# A nanobody against a Salinicoccus HicA family toxin

Target, a type II toxin-antitoxin system HicA family toxin from Salinicoccus (possibly one domain of it): MSRKEKLYQKINNNPRNVSERDFKSALATFGFTLDAKRGKGGHQVYWHDVLSPNIIPQRTVNFTRPMRYHIIKKLINDIEEVMNYEDNR

Starting nanobody (VHH): EVQLVESGGGTVQPGGSLRLSCEVSGTNIRHAPMGWDRQAPGKQRELVATISYNGETDYADSVKGRFAISRDKDKNTVYLEMNNLKPEDTAVYYCDVRIFSPGTGYRLDSWGQGTQVTVSS

Here is the predicted structure of the unmutated complex.
């Protein structure tokens, strides 16, 4: 199992226990850029370097403890899109 | 070349069951979302069921509780278990795999030739 697959499985298997550190590590690992300066009200903005905005929309995120579940579900879905894209590179 | 081959269709009585299979070749579908569509004579093609890589499924309201989609992650195959079949389920069933064009970030929709399901008394 690849490092990328192991990280995906860690997040997918326990989405209610994903930390800010895990979220940011996943963004970096899967080719997303995170920009803290673009957001409002403490929100940060991220996008995929290749797949945004056409396939994966630019997203806002507010990092909380714990991370909100719907935010983690969006991350999971986005990572699946990236892995599908990478399968046929 | 990407190929999708549906099979398992046939004629059954109302209340009967069928299991459809779709074999995919020529591409890596390990992380691809997969699904089944159908088209009845004179009707528009409609989505029947989808399954994501993480195993989340979604179904058309007309088939919920009767149909079950599944996939083999290590094989190039997706299945549709159809139970309690009704005449309204009569259609050609197509499998659907959402993949990307090689070397680009563009999606390529892929579908097969279909398999006929007929439910008649």
């Amino acid at each position: 199992m690849s490092r990328k697959e192991k990280l995906y499985q860690k997040i997918n298997n326990n989405p209610r226990n994903v930390s800010e550190r895990d979220f940011k590590s996943a963004l970096a690992t899967f080719g997303f850029t995170l920009d803290a300066k673009r957001g409002k009200g403490g929100h940060q903005v991220y996008w995929h370097d290749v797949l945004s905005p056409n396939i994966i929309p630019q997203r806002t995120v507010n990092f909380t403890r714990p991370m909100r579940y719907h935010i983690i579900k969006k991350l999971i879905n986005d990572i699946e899109e990236v892995m599908n894209y990478e399968d046929n590179r | 070349e990407v190929q999708l081959v549906e099979s398992g269709g046939g004629t059954v009585q109302p209340g009967g069951s069928l299991r459809l299979s779709c074999e995919v070749s020529g591409t890596n579908i390990r992380h691809a979302p997969m699904g089944w569509d159908r088209q009845a004579p004179g009707k528009q093609r409609e989505l029947v069921a989808t399954i994501s890589y993480n195993g989340e499924t979604d179904y058309a309201d007309s088939v919920k509780g009767r149909f079950a989609i599944s996939r083999d992650k290590d094989k190039n195959t997706v299945y549709l278990e159809m139970n309690n079949l009704k005449p309204e389920d009569t259609a050609v069933y197509y499998c659907d795999v959402r993949i990307f064009s090689p070397g680009t970030g563009y999606r390529l929709d892929s579908w097969g030739q279909g398999t006929q399901v007929t439910v008649s008394s």

The site lay mainly on the target's helices, with E5 and Y8 near the N terminus and a stretch from K73 to N88 near the C terminus. Loop residues such as L51 and I55 bordered it. Numbering runs sequentially along each chain and follows no antibody scheme. Every structure and every change in binding came from computation, and none was measured.

In the starting design, the binder's CDR1 met the target around D87 and N88. CDR2 reached target E5, Y8, K73 and E80. In CDR3, binder F100 rested against target I55, N84 and Y85, while binder R107 formed a salt bridge with target E81.

## CDR1 and the target's D87 and N88

The first variant combined N to T at position 28 with H to Y at position 31, and the predicted effect was much weaker binding. Binder N28 had rested against target D87 and made a backbone hydrogen bond to N88. Binder H31 had hydrogen-bonded to target E5 and D87 and lain against M83, N84 and D87. The variant could not be placed reliably on the target. A longer tyrosine may not reproduce histidine's fit between those acids, but the blame could not be divided between the mutations.

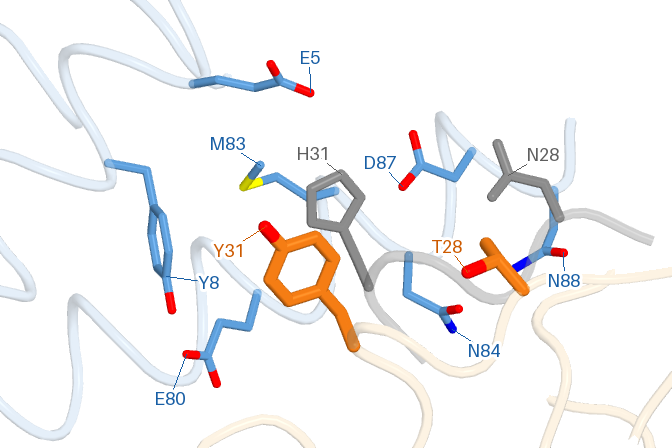
N to T at position 28 and H to Y at position 31, near target E5, M83, N84, D87 and N88, with old side chains gray, new ones orange and target residues blue. The close-ups each come from a single predicted structure, whose polar contacts are dashed; only those that persist from model to model count as bonds in the text.

The next variant paired H to Y at position 31 with G to L at position 105, and the predicted verdict was strongly destabilizing for binding. Binder G105, in CDR3, had only grazed target L51, I55 and Y85, whereas H31 had been closely engaged. No dependable binding arrangement emerged. The recurrence of the tyrosine cast suspicion on position 31 without isolating it.

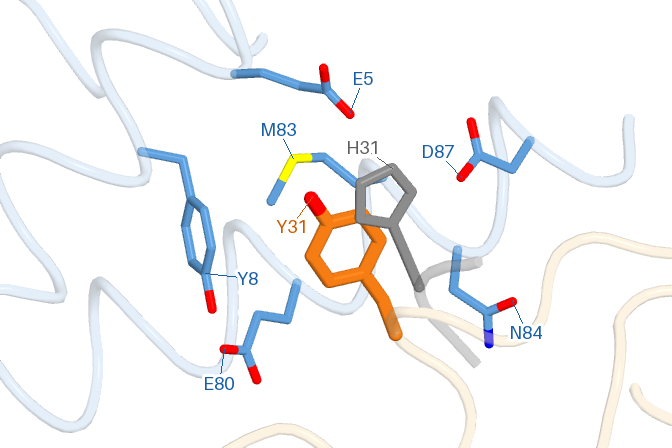
H to Y at position 31, with target E5, M83, N84 and D87.

After T to Y at position 27 and N to E at position 54, the binder showed a large predicted loss in affinity relative to the best design so far. Binder T27 had hydrogen-bonded to target N88, and binder N54, in CDR2, to target E80. The new complex was too uncertain to read. Glutamate may have been repelled by E80, though replacing the small threonine with a ring could also have mattered.

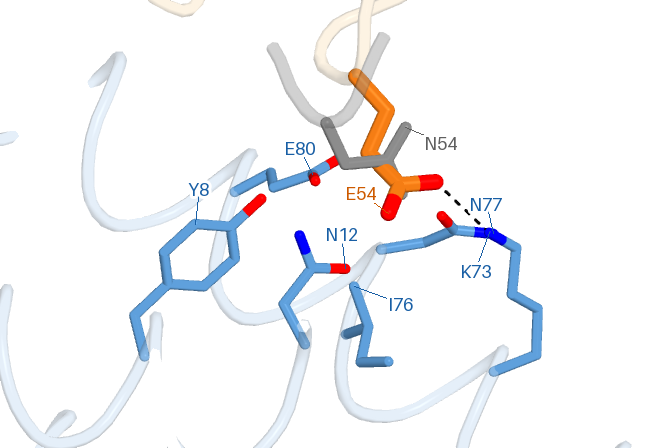
N to E at position 54, with target Y8, K73, N77 and E80.

## The margins of CDR3 and CDR1

With R to I at position 98, modelled binding deteriorated sharply. Binder R98 had made a backbone hydrogen bond to target N84, and the variant had no trustworthy placement. That contact did not explain the size of the loss. Isoleucine branches right next to the backbone, so it may have disturbed the base of CDR3.

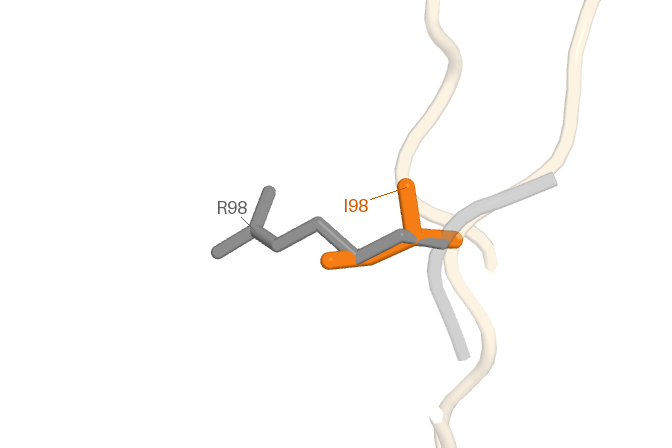
R to I at position 98, with no target residue close enough to be drawn.

G to N at position 105 was predicted to be a major setback. The binder's glycine had skimmed target L51, I55 and Y85, and with asparagine the mode of binding became uncertain. A polar amide plausibly suited this largely hydrophobic patch poorly, since it would give up water with few partners to compensate.

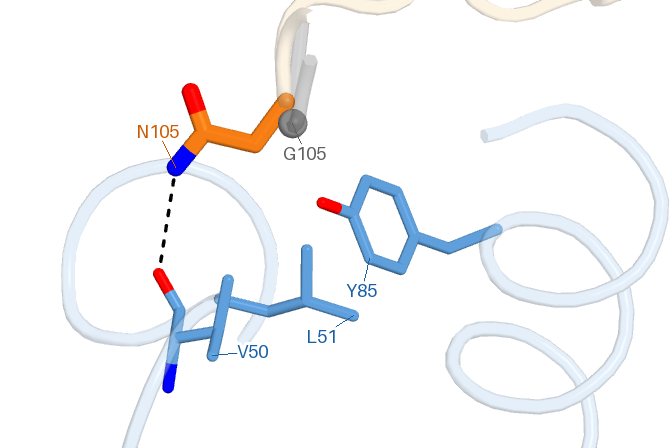
G to N at position 105, with target V50, L51 and Y85.

The computed effect of R to G at position 30 was far weaker binding. Binder R30 had made only glancing contact with target E5 and D87, yet the variant found no convincing position on the target. The arginine may have supplied a longer-range attraction to those acids, or glycine may have loosened CDR1. The starting design remained the best so far.

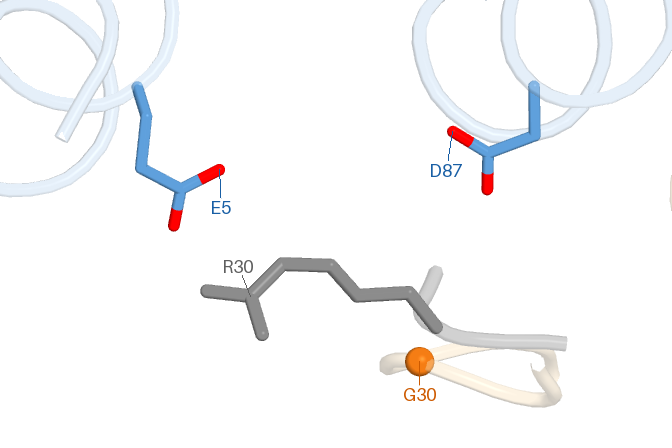
R to G at position 30, with the variant laid onto the earlier design's pose beside target E5 and D87.

## CDR2 and the surface around the target's E80 and N84

For S to R at position 52 together with N to S at position 54, the predicted verdict was strongly stabilizing for binding. Binder S52 had scarcely reached target E80. The longer, positively charged R52 formed a salt bridge with it and lay against target N77. At position 54, the asparagine's hydrogen bond and packing with E80 gave way to backbone hydrogen bonding between the serine and target Y8 and E80. Elsewhere, binder H31 lost its backbone hydrogen bond to target D87.

The smaller serine may have made room for arginine to reach the acid, but neither mutation was tested alone. Both were carried forward in the new best design so far.

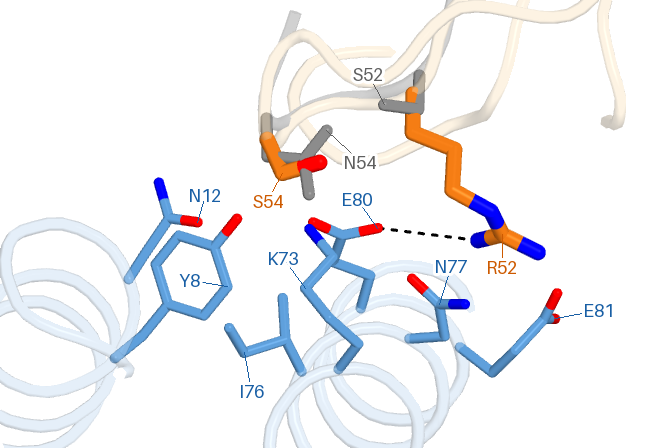
S to R at position 52 and N to S at position 54, with target Y8, N77 and E80.

After I to T at position 99, predicted affinity fell far below that of the best design so far. Binder I99 had no consistent contact with the target, and the variant could not be positioned with confidence, so contacts offered no explanation. The isoleucine may have supported CDR3 from within, next to F100.

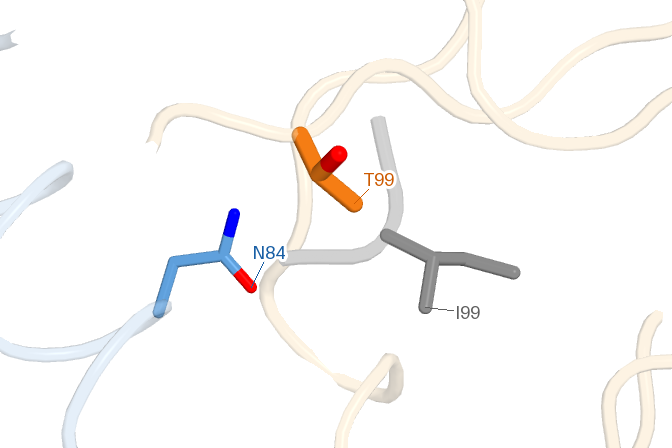
I to T at position 99, with the variant laid onto the earlier design's pose near target N84.

With Y to T at position 53 and T to S at position 104, computed binding deteriorated greatly. In the best design so far, binder Y53 hydrogen-bonded to target E5 and Q9 and packed against E5, Y8, E80 and M83, bridging the two ends of the target's chain. Binder T104 made no lasting contact. No reliable complex was obtained. Threonine keeps a hydroxyl but lacks the ring's reach and surface, making position 53 the likelier, though unproven, cause.

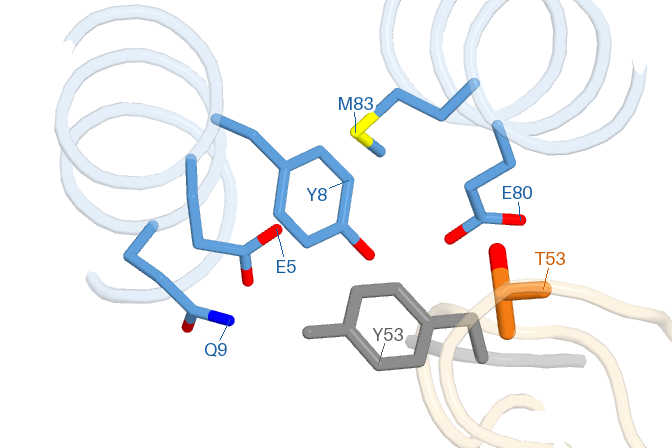
Y to T at position 53, with the variant laid onto the earlier design's pose among target E5, Y8, Q9, E80 and M83.

## CDR3 and the target's Y85 and N88

G to L at position 105, this time alone, was predicted to be an improvement. In the best design so far, the binder's glycine merely brushed target I55, whereas the leucine settled against target Y85. Binder Y53 lost its hydrogen bond to target Q9, but the predicted gain was still clear, and the mutation was carried forward.

A nonpolar side chain covering an aromatic ring seemed to suit this patch better than asparagine had. The result also pointed toward the tyrosine at position 31 as the trouble in the earlier pairing with L105. Both comparisons were tentative, because those variants had the original CDR2.

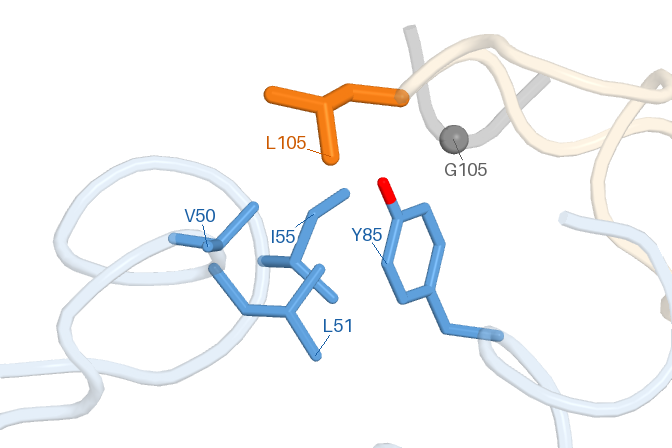
G to L at position 105, with target V50, L51, I55 and Y85.

The expected effect of G to L at position 103 was weaker binding. Binder G103 had formed a backbone-to-backbone hydrogen bond with target N88. The leucine made no persistent contact, and binder F100 also lost its packing against target E81. Glycine permits backbone angles that other residues resist, and it may have let the loop turn toward N88.

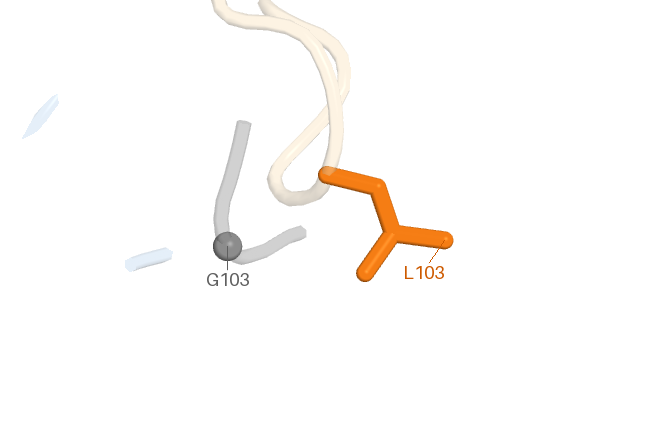
G to L at position 103, with the old binder laid onto the new pose and no target residue close enough to be drawn.

Y to G at position 53, combined with G to K at position 103, was predicted to be severely destabilizing for binding. The variant removed the binder's ring from among target E5, Y8, E80 and M83 and replaced the glycine that bonded to target N88. Its placement was unresolved, and either mutation could have contributed.

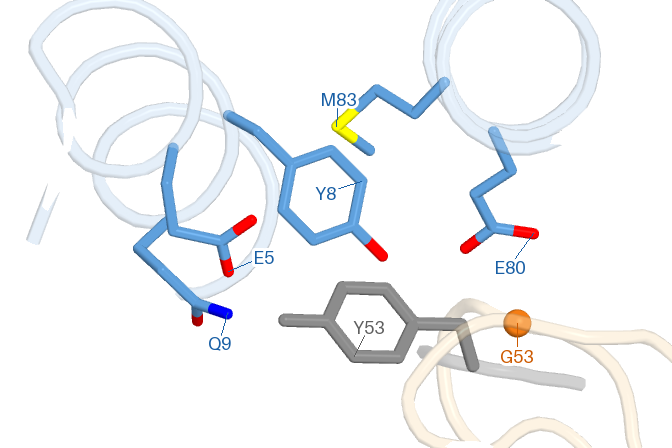
Y to G at position 53, with the variant laid onto the earlier design's pose among target E5, Y8, E80 and M83.

After S to E at position 54 and G to A at position 103, the binder showed a steep drop in expected affinity. Binder S54 had made backbone hydrogen bonds with target Y8 and E80, and G103 with target N88. No credible arrangement of the two proteins was found. Glutamate again brought negative charge toward E80, while even alanine's methyl group might have strained the CDR3 turn. The effects could not be separated.

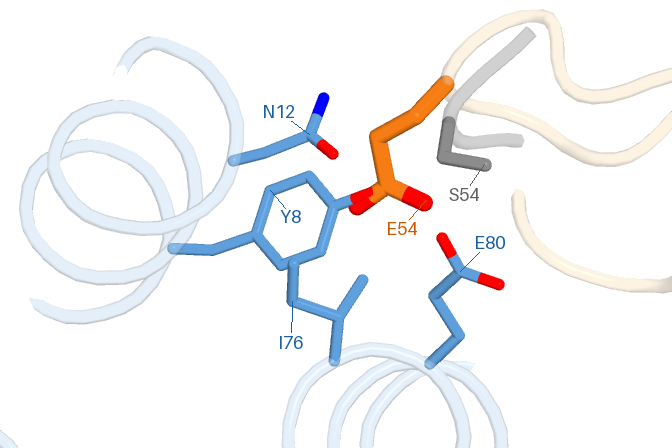
S to E at position 54, with the variant laid onto the earlier design's pose beside target Y8, N12, I76 and E80.

With R to L at position 98, predicted binding stayed about the same as in the best design so far. The binder's leucine kept the backbone hydrogen bond to target N84, although binder F100 lost its contact with target E81. Arginine's charge thus appeared dispensable here. Leucine branches farther from the backbone than isoleucine, which might explain their different outcomes, but it also entered a design already carrying R52, S54 and L105. The mutation was not kept.

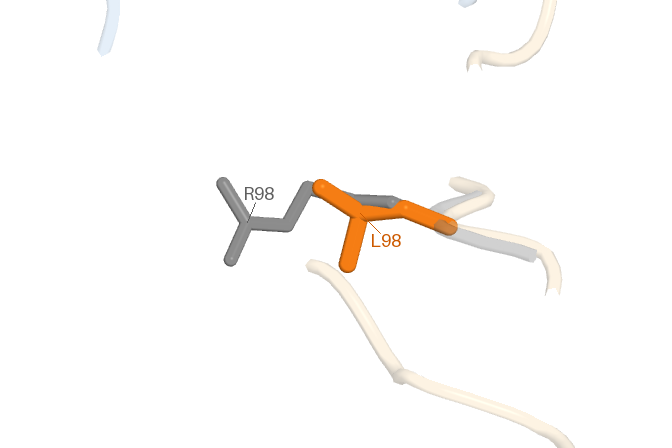
R to L at position 98, with no target residue close enough to be drawn.

## CDR1, CDR2 and the target's M83 to N88

N to Y at position 28 with Y to G at position 53 was expected to be a severe setback. Binder N28 had lain against target D87 and made a backbone hydrogen bond to N88, while binder Y53 had occupied the surface between target E5 and M83. The variant could not be located reliably on the target. Losing the ring at position 53 was again a plausible cause, though added bulk at position 28 could have shared responsibility.

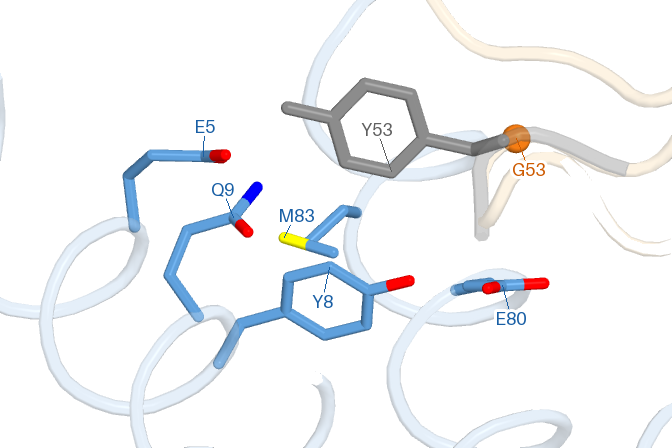
Y to G at position 53, with the variant laid onto the earlier design's pose beside target E5, Y8, Q9, E80 and M83.

The modelled effect of P to I at position 33 was much weaker binding. Binder P33 had only lightly met target N84, and the variant gave no dependable complex. So slight a contact did not account for the result. Proline may have held the end of CDR1 in shape, or isoleucine may have crowded its neighbors.

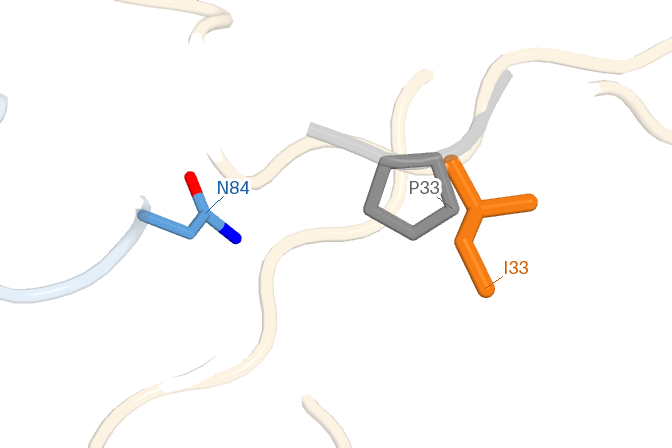
P to I at position 33, with the variant laid onto the earlier design's pose near target N84.

For H to L at position 31 with G to L at position 103, the predicted verdict was strongly destabilizing for binding. Leucine's side chain could not supply the hydrogen bonds that binder H31 made to target E5 and D87, and the glycine that bonded to target N88 was also gone. The variant's position on the target was uncertain. The mutation at position 103 had cost less alone in the same design, which suggested that losing the histidine added to the damage.

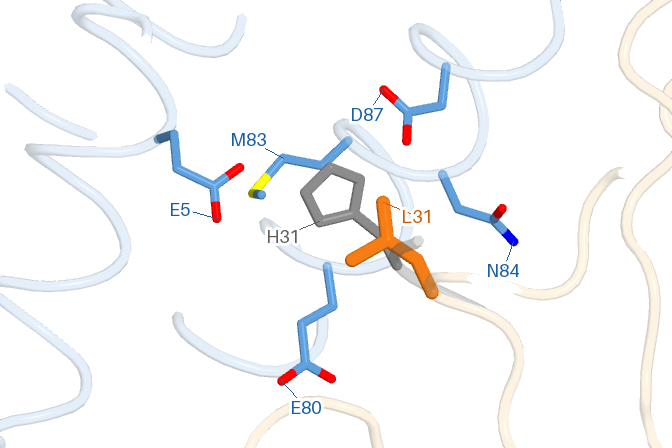
H to L at position 31, with target E5, M83, N84 and D87.

## The whole interface

The best design overall carried S to R at position 52, N to S at position 54 and G to L at position 105. It was predicted to bind far better than the start, with a confidently modelled interface.

Final sequence: EVQLVESGGGTVQPGGSLRLSCEVSGTNIRHAPMGWDRQAPGKQRELVATIRYSGETDYADSVKGRFAISRDKDKNTVYLEMNNLKPEDTAVYYCDVRIFSPGTLYRLDSWGQGTQVTVSS

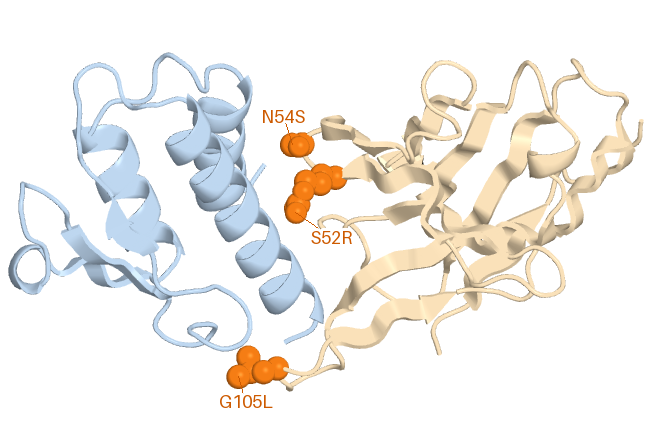
The whole final complex, with the target pale blue, the binder pale orange and the side chains that differ from the start as orange spheres.

The predictions favored a binder that met the target's acidic helical surface with positive charges and hydrogen bonds. Binder R52 paired with target E80, accompanied by a small serine at position 54, and binder R107 paired with target E81. Binder H31 linked target E5 and D87, while the aromatic Y53 spanned target E5, Y8, E80 and M83. Binder E56 met the target's K73, and binder T27 and N28 held target N88, though these contacts were never tested in isolation.

Around target L51, I55 and Y85, the predictions favored hydrophobic side chains, with binder F100 across the patch and L105 against Y85. They also favored glycine at binder position 103, whose backbone reached target N88. Position 98 tolerated leucine in the improved design.

On the binder, the predictions argued against asparagine at position 105 and isoleucine at position 98, and against the single mutations tried at R30, P33 and I99, despite how little those residues touched the target. On evidence from paired mutations only, they also discouraged replacing H31, shrinking Y53 or placing glutamate at position 54 beside the target's E80.